The surface this nanobody covers on its target, a DUF1292 domain-containing protein from Paenibacillus, spans loops, strands and parts of helices, with hydrophobic side chains set among many acidic ones. All structures and outcomes here come from computation, and none has been measured experimentally.

Target: MTQPNVKVLHDLKDSFGNEIILFDEQGESTAYRILAEFEHESLAYAVIQSKELQKEGEVAIFRIVRNEDGAPELETIEDDDEWETVSELYDEMTVPSDLE

Starting nanobody: QVQLQESGGGLVQAGGSLRLSCAASGSTSSIDYMGWYRQAPGKEREFVAGIFSDGSTNYADSVKGRFTISRDNDTVYLQMNSLKPEDTAVYYCAAALSRSNDDGYSLLYWGQGTQVTVSS

Here is the predicted structure of the unmutated complex.
């Protein structure tokens, strides 16, 4: 039995505002709105959404990592169990459970 | 961290020219990409031109043949010739660092923007 323990972050929003642009290895760039940033079990996560994802009611979830100079990068979550856990934590953050 | 400062914007008549500059400061040794984007009122920000550390360039179709991007170390330039009223926008400099992981994505850093206004 695990208890969720999240710490809300705002480091990406403080540096980039409400929108970030991701570059891929093909040189393509895509704009995403930042929906959430949080830490869980010493790992940082971002939940973001492009216009295409918004049309489908979906989000993208990445780990936030930092290079040697402290600059952030987004890393793919390949472990399905990790992805599901983070997705559930995000869902809990977006549901008003005790008001309205 | 990377900070970007644009300069060179202003008011110009159609057919005229402007040269934009953008200086990067901070942790600039790992910058792999610098580029220019623009946003007109009520429109989405759009790509204009980009240049990678290997010197390769790319341009939006709407500016090919009129605009030239160039880079000198941590400063990127956009030479804008044959300007048209539809080029009116806030122009933003952007930079991306080299990725440390093939499975990851780098993020664009942005400047504050410089206004370019082309009168008819």

Residues are numbered sequentially along each chain, without an antibody numbering scheme. At the start, the binder's CDR3 loop makes backbone hydrogen bonds with target Ile21, Phe23 and Leu74, while Tyr33 in CDR1 and Phe52 in CDR2 lean on target Phe23. Each trial makes substitutions in the baseline, the best binder so far, and is compared with it.

## Trial 1

What does D103R do in CDR3?

Prediction: It improves binding. Asp103 places a negative charge near target Glu78. Arginine keeps a hydrogen bond to target Thr76, packs against Glu75 and Glu78, and forms a salt bridge with Glu75. Matching these acids probably outweighs its closeness to the target's positive Arg63. D103R enters the baseline.

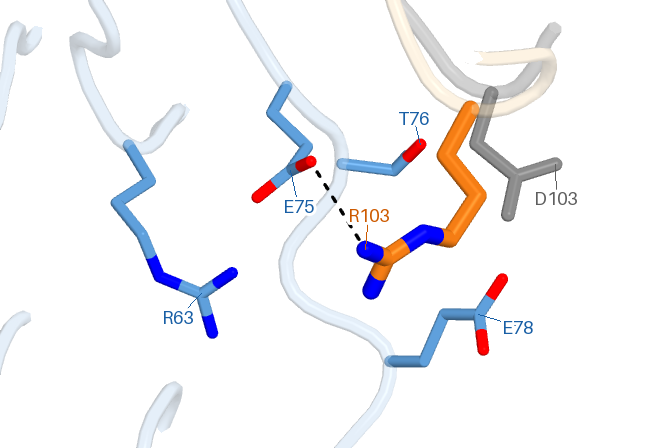
D103R beside target Arg63, Glu75, Thr76 and Glu78, with the old side chain gray, the new one orange and target residues blue. These views use one predicted model apiece and draw its polar contacts as dashes; only those that persist from model to model count as bonds in the text.

## Trial 2

How does S27P fare in CDR1?

Prediction: The modelled interaction is essentially unchanged. Ser27 only grazes target Asp69, whereas proline packs against it, and binder Gln1 gains a hydrogen bond to target Ser15. These peripheral contacts seem to matter little, and the baseline stands.

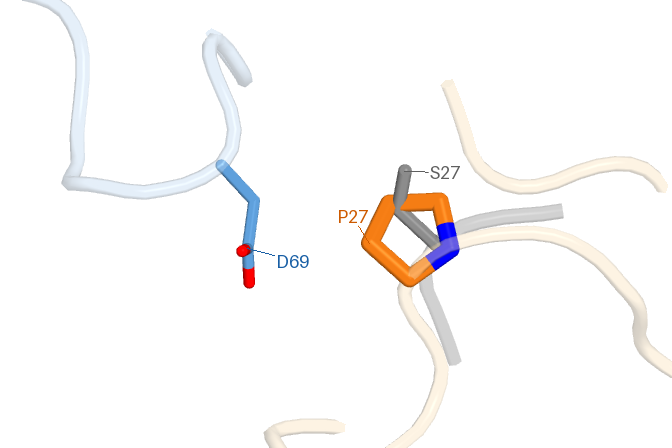
S27P beside target Asp69.

## Trial 3

What follows from S106D/L108V in CDR3?

Prediction: The pair is strongly disfavored by the calculation and is dropped. In the baseline, Ser106 and Leu108 pair with the backbone of target Phe23 and Ile21, and Leu108 also packs on Ile21. The variant cannot be placed reliably. An added acid or a shorter hydrophobic side chain might unsettle this pairing, but their effects cannot be separated.

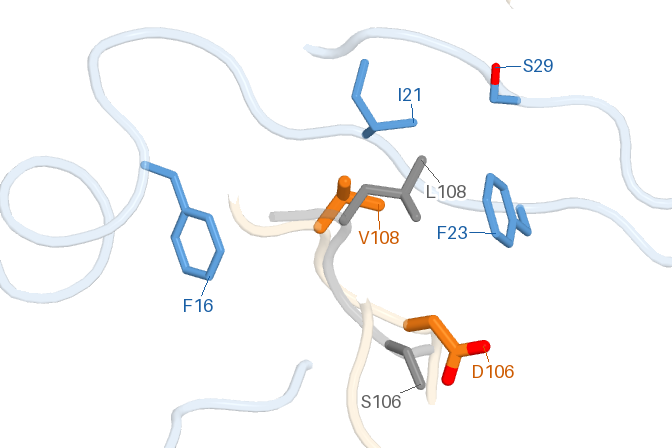
L108V/S106D with target Phe16, Ile21, Phe23 and Ser29.

## Trial 4

What happens with N58K/G104S/L107I, across CDR2 and CDR3?

Prediction: This set comes out ahead and becomes the baseline. Lys58 hydrogen-bonds to the backbone of target Gln26, where asparagine has no steady contact. Ser104 packs against and hydrogen-bonds to target Glu73, while glycine merely brushes nearby residues. Ile107 retains leucine's contacts with target Phe16, Ile20, Pro72 and Leu74. The new polar contacts may explain the gain, though no substitution is tested alone.

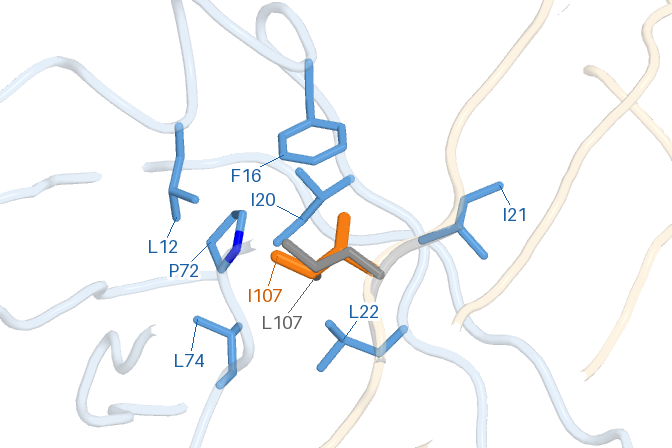
L107I among target Leu12, Phe16, Ile20, Ile21, Leu22, Pro72 and Leu74.

## Trial 5

How does the binder respond to D32L/F52W/S98R, one substitution in each CDR?

Prediction: The modelled interaction gets stronger, and all three are carried forward. Leu32 packs against target Glu25, where aspartate has no lasting contact. Trp52 keeps phenylalanine's packing on target Phe23 and Gly27 and adds a hydrogen bond to the Glu25 backbone, which its ring NH makes possible. Arg98, like serine, scarcely reaches target Glu73. The added contacts and more positive charge may all contribute.

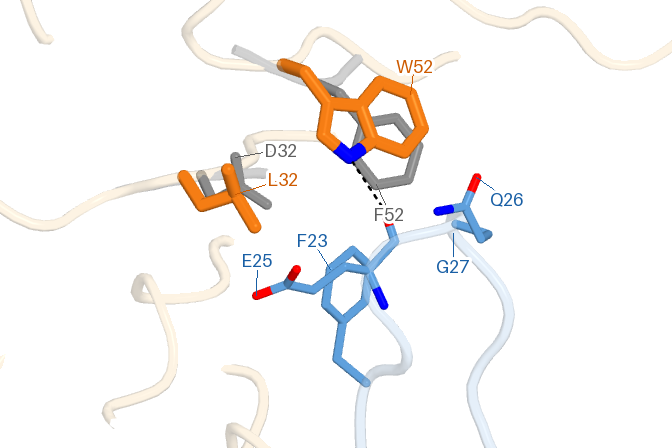
F52W/D32L with target Phe23, Glu25, Gln26 and Gly27.

## Trial 6

What is the effect of S30P/Y105V/Y109L, in CDR1 and CDR3?

Prediction: Binding is impaired, so the baseline stays. Val105 keeps tyrosine's backbone pairing with target Leu74 and packing on Leu22 but no longer reaches Phe62. Leu109 still contacts target Phe16, while Pro30 loses serine's faint touch on target Asn67 and Asp69. Reduced hydrophobic coverage is a plausible cause, and new hydrogen bonds from binder Ser27 and Thr28 to target Asp69 do not compensate.

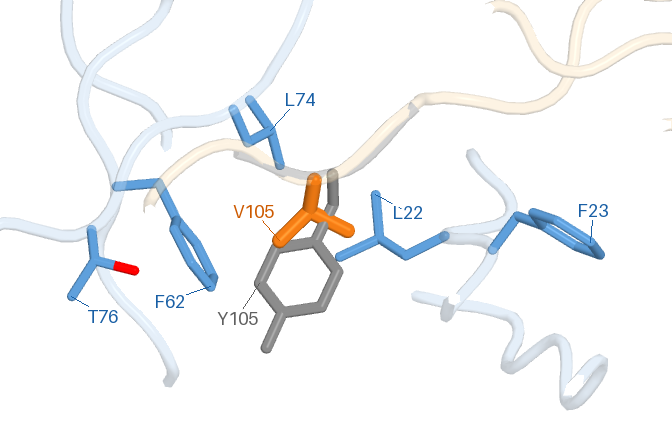
Y105V with target Leu22, Phe23, Phe62, Leu74 and Thr76.

## Trial 7

Where does R103Y/Y105L in CDR3 leave the design?

Prediction: It comes out behind and is set aside. Tyr103 still packs on target Glu78 but gives up the salt bridge that arginine makes there in this baseline, along with one hydrogen bond to Thr76. Leu105 preserves tyrosine's contacts with target Leu22, Phe62 and Leu74. The lost charge is the likelier cause, although the pair cannot establish that.

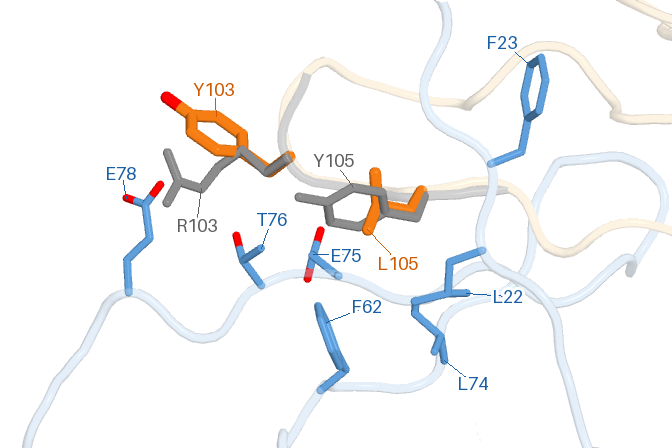
Y105L/R103Y with target Leu22, Phe23, Phe62, Leu74, Glu75, Thr76 and Glu78.

## Trial 8

What does Y105I do on its own?

Prediction: It comes out about level, leaving the baseline in place. Like tyrosine, isoleucine packs on target Leu22 and Phe62 and pairs with the Leu74 backbone, so an aromatic ring appears unnecessary. Binder Asn101 and Arg103 lose polar contacts with target Glu75, Thr76 and Glu78, at no evident net cost.

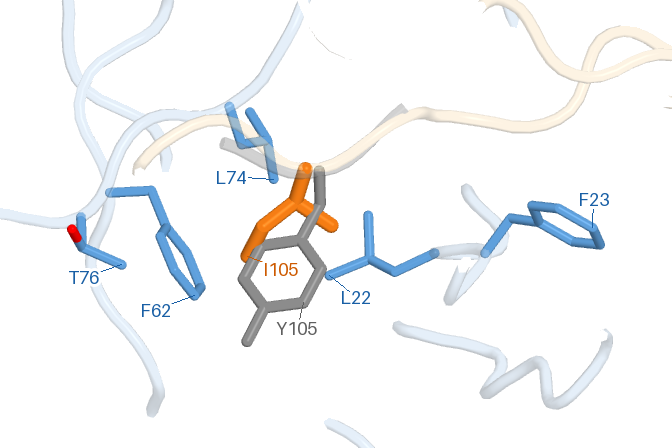
Y105I with target Leu22, Phe23, Phe62, Leu74 and Thr76.

## Trial 9

How does S106R play out in CDR3?

Prediction: The modelled interaction gets much weaker, and Ser106 stays. Arginine keeps serine's backbone bond with target Phe23 and adds packing there, while binder Ser104 loses its packing on target Glu75. These contacts hardly explain so large a drop. Since the variant carrying Asp106 also fares badly, the site may prefer a small, uncharged residue.

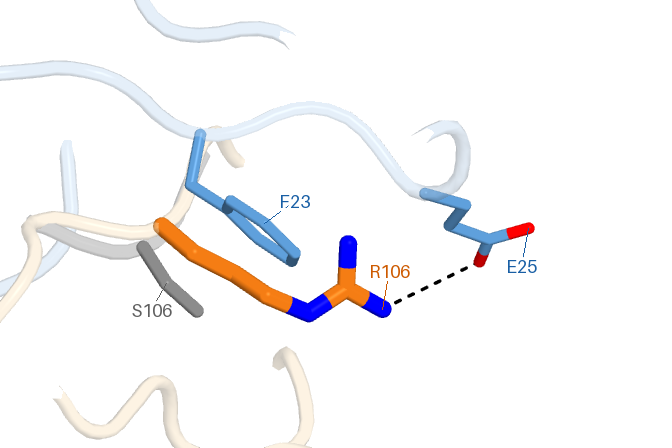
S106R beside target Phe23 and Glu25.

## Trial 10

What comes of R98S/R99Y/S100F in CDR3?

Prediction: The calculation heavily disfavors this set, which is discarded. Tyr99 loses arginine's packing and salt bridge with target Glu25. Phe100 exchanges serine's hydrogen bonds to target Glu73 for packing on Phe23 and Glu25. Ser98 gains a hydrogen bond to that glutamate, Glu73, but two positive charges are gone, which probably suits this acidic surface poorly.

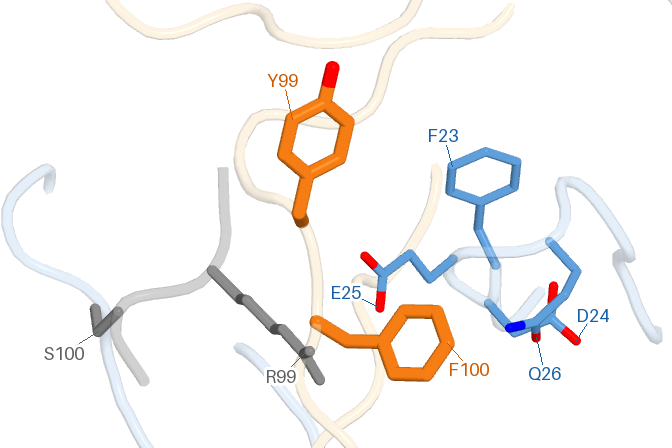
S100F/R99Y with target Phe23, Asp24, Glu25 and Gln26, the old binder laid onto the new pose.

## Trial 11

What does L32N change in CDR1?

Prediction: It impairs binding severely, so Leu32 remains. Asparagine holds no steady contact in place of leucine's packing on target Glu25. Binder Arg99 also loses its packing on Glu25, and binder Ser100 its hydrogen bonds to target Glu73, despite new CDR1 bonds to target Asp69. Leucine may help hold CDR3 in position, as polar asparagine or the original aspartate might not.

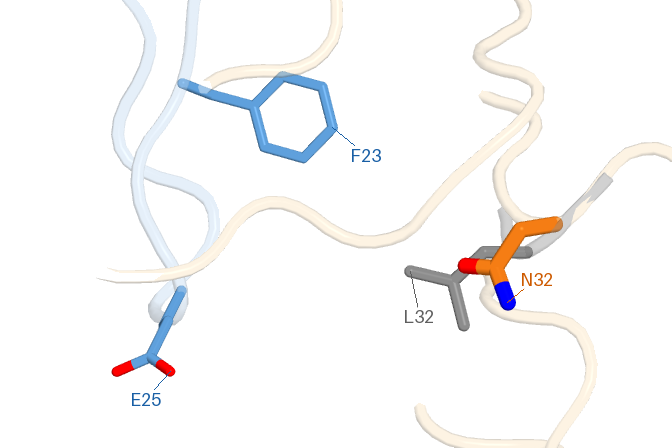
L32N beside target Phe23 and Glu25.

## Trial 12

How does R103K compare with the baseline?

Prediction: The calculation shows no clear preference, and arginine stays. Lysine retains the hydrogen bonds to target Thr76 and the packing on Glu78, but not the Glu78 salt bridge. Considered with aspartate and tyrosine, this suggests that positive charge here matters more than one particular bridge.

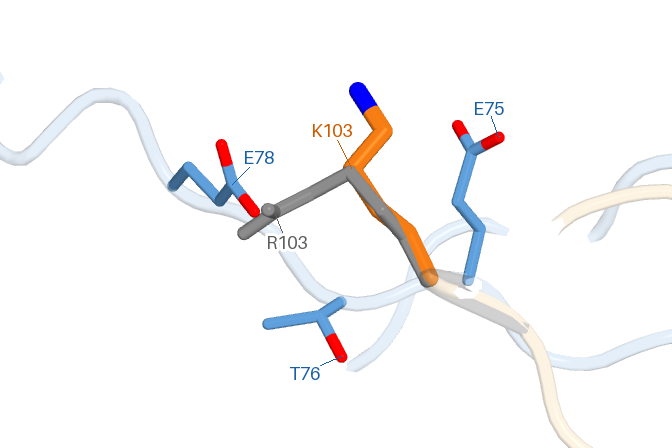
R103K with target Glu75, Thr76 and Glu78.

## Trial 13

What results from S30R/L108Y, in CDR1 and CDR3?

Prediction: The pair is favored by the calculation and joins the baseline. Tyr108 keeps leucine's contacts with target Ile21 and Phe23, adds packing on Leu22, and hydrogen-bonds to the backbone of Gly27 and Glu28. Binder Tyr37 also gains a bond to target Gly27, though Trp52 stops packing there. Arg30, like serine, only skims the region around target Asp69. The contacts point to Tyr108, but arginine's charge may help too.

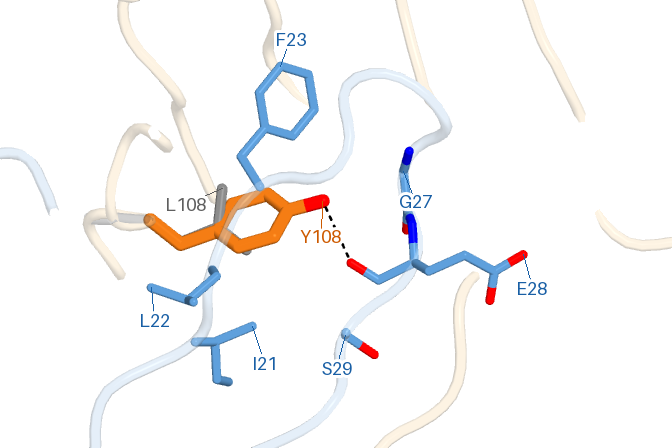
L108Y with target Ile21, Leu22, Phe23, Gly27, Glu28 and Ser29.

## Trial 14

How does K58R/S104D/I107K, in CDR2 and CDR3, affect the complex?

Prediction: It falls far behind and is not kept. The binder shifts, and Lys107 forms a salt bridge with target Glu73 in place of isoleucine's packing on Phe16, Ile20, Pro72 and Leu74. Asp104 loses serine's contacts with target Glu73 and Glu75, while Arg58 trades the bond to target Gln26 for a salt bridge with Glu19. Charge at a hydrophobic site and an acid beside acids are both plausible causes.

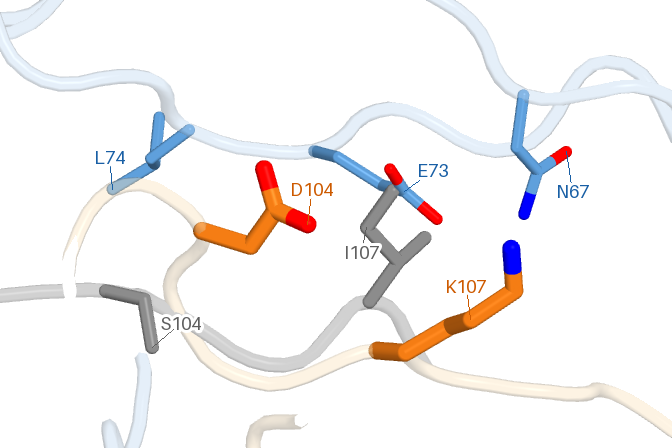
I107K/S104D with target Asn67, Glu73 and Leu74, the old binder laid onto the new pose.

## Trial 15

What does R99N do in CDR3?

Prediction: The modelled interaction weakens, and Arg99 is retained. Arginine packs against target Glu25 and forms a salt bridge with it, whereas the shorter, neutral asparagine makes only glancing contact with Glu25 and Glu73. Reach and charge both seem useful, consistent with the earlier variant carrying Tyr99.

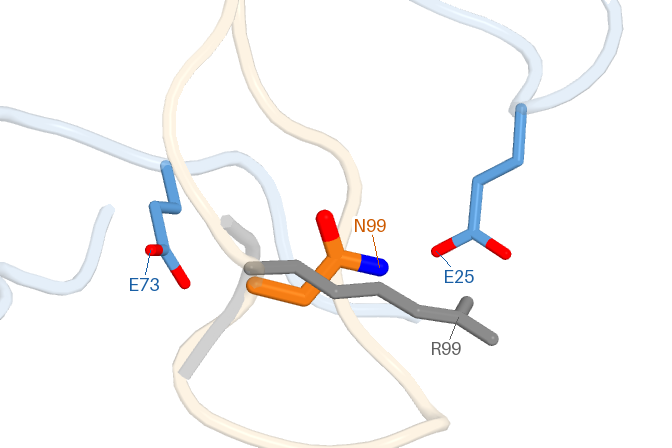
R99N beside target Glu25 and Glu73.

## Trial 16

What happens under W52K/A96Y, in CDR2 and CDR3?

Prediction: Binding is greatly impaired, and the baseline holds. Trp52 hydrogen-bonds to the backbone of target Glu25 and packs on Gln26, while Ala96 rests against target Phe23. The variant has no dependable binding position. Losing the broad ring or crowding the alanine site could each be responsible.

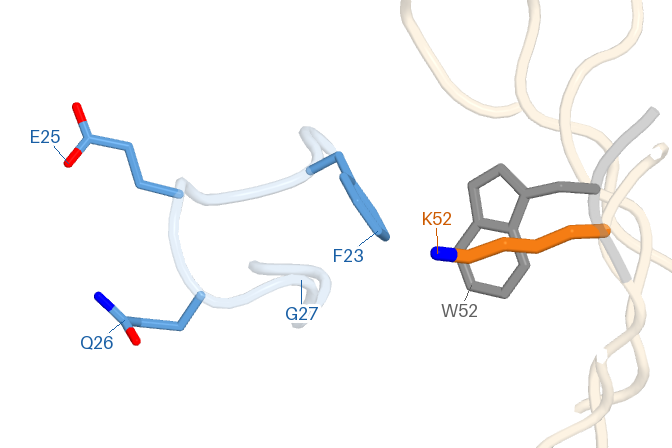
W52K with target Phe23, Glu25, Gln26 and Gly27.

## Trial 17

How does N101R/S104V/Y109V fare in CDR3?

Prediction: It comes out well behind and is dropped. Arg101 turns asparagine's hydrogen bond with target Glu75 into a salt bridge, but binder Arg103 loses its own bridge to that acid. Val104 keeps serine's packing without its hydrogen bond to target Glu73, and Val109 hardly reaches target Phe16, where tyrosine packs. Binder Tyr37 and Tyr108 also lose their bonds to target Gly27. These losses together probably outweigh the new bridge.

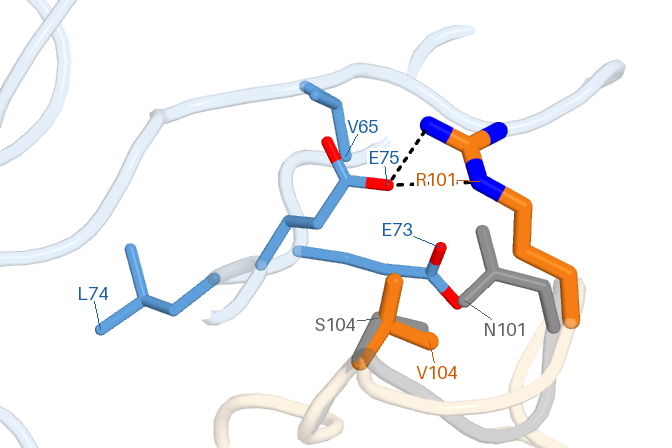
S104V/N101R with target Val65, Glu73, Leu74 and Glu75.

## Trial 18

What follows from Y33N/Y105L/I107R, in CDR1 and CDR3?

Prediction: The set is strongly disfavored and is not adopted. In the baseline, Tyr33 packs on target Phe23 and Gly27, Tyr105 on Leu22 and Phe62, and Ile107 on Phe16, Ile20, Pro72 and Leu74. No trustworthy arrangement emerges for the variant. Leu105 preserves its contacts in Trial 7, so suspicion falls more on the lost ring at 33 and the charge at 107.

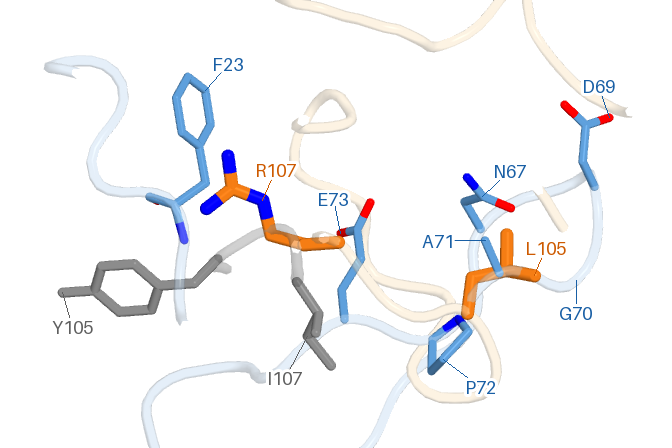
I107R/Y105L with target Phe23, Asn67, Asp69, Gly70, Ala71, Pro72 and Glu73, the variant laid onto the earlier design's pose.

## The final design

The best design overall is that of Trial 13, carrying S30R/D32L/F52W/N58K/S98R/D103R/G104S/L107I/L108Y. It is predicted to bind far better than the starting nanobody, with a confidently modelled interface.

Final nanobody: QVQLQESGGGLVQAGGSLRLSCAASGSTSRILYMGWYRQAPGKEREFVAGIWSDGSTKYADSVKGRFTISRDNDTVYLQMNSLKPEDTAVYYCAAALRRSNDRSYSIYYWGQGTQVTVSS

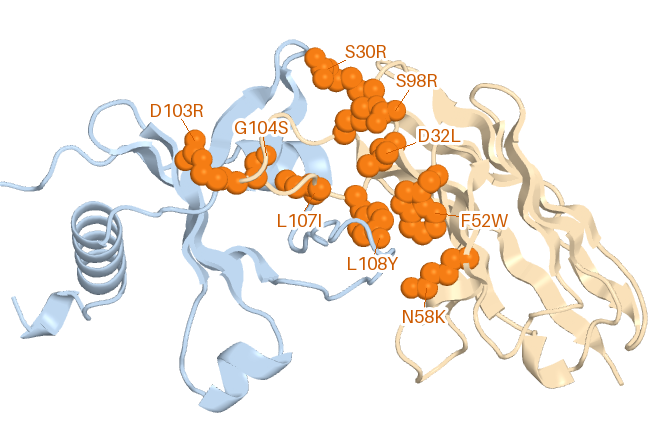
The whole final complex, with the target pale blue, the binder pale orange and side chains that differ from the start as orange spheres.

The predictions favor a CDR3 whose residues 105, 106 and 108 pair with the backbone of target Leu74, Phe23 and Ile21. Binder position 105 suits a hydrophobic side chain that reaches target Leu22 and Phe62, either tyrosine or isoleucine. Serine is preferred at 106, and leucine or isoleucine fits at 107. Tyr108 combines packing with hydrogen bonds to the target's loop. Nearby, the favored designs have Leu32, Tyr33, Trp52 and a small Ala96 around target Phe23 to Gly27, and Tyr109 against target Phe16, though most of these are tested only in combination.

Around that core, the predictions favor Arg99 facing target Glu25, arginine or lysine at binder position 103 near target Glu75 and Glu78, and serines at 100 and 104 bonding to target Glu73. They argue against an acid at 103 or 104, asparagine at 32 or 99, and charge at 106 or 107. Even on this acidic target, positive charge appears useful only where it reaches an acid without disturbing the hydrophobic core.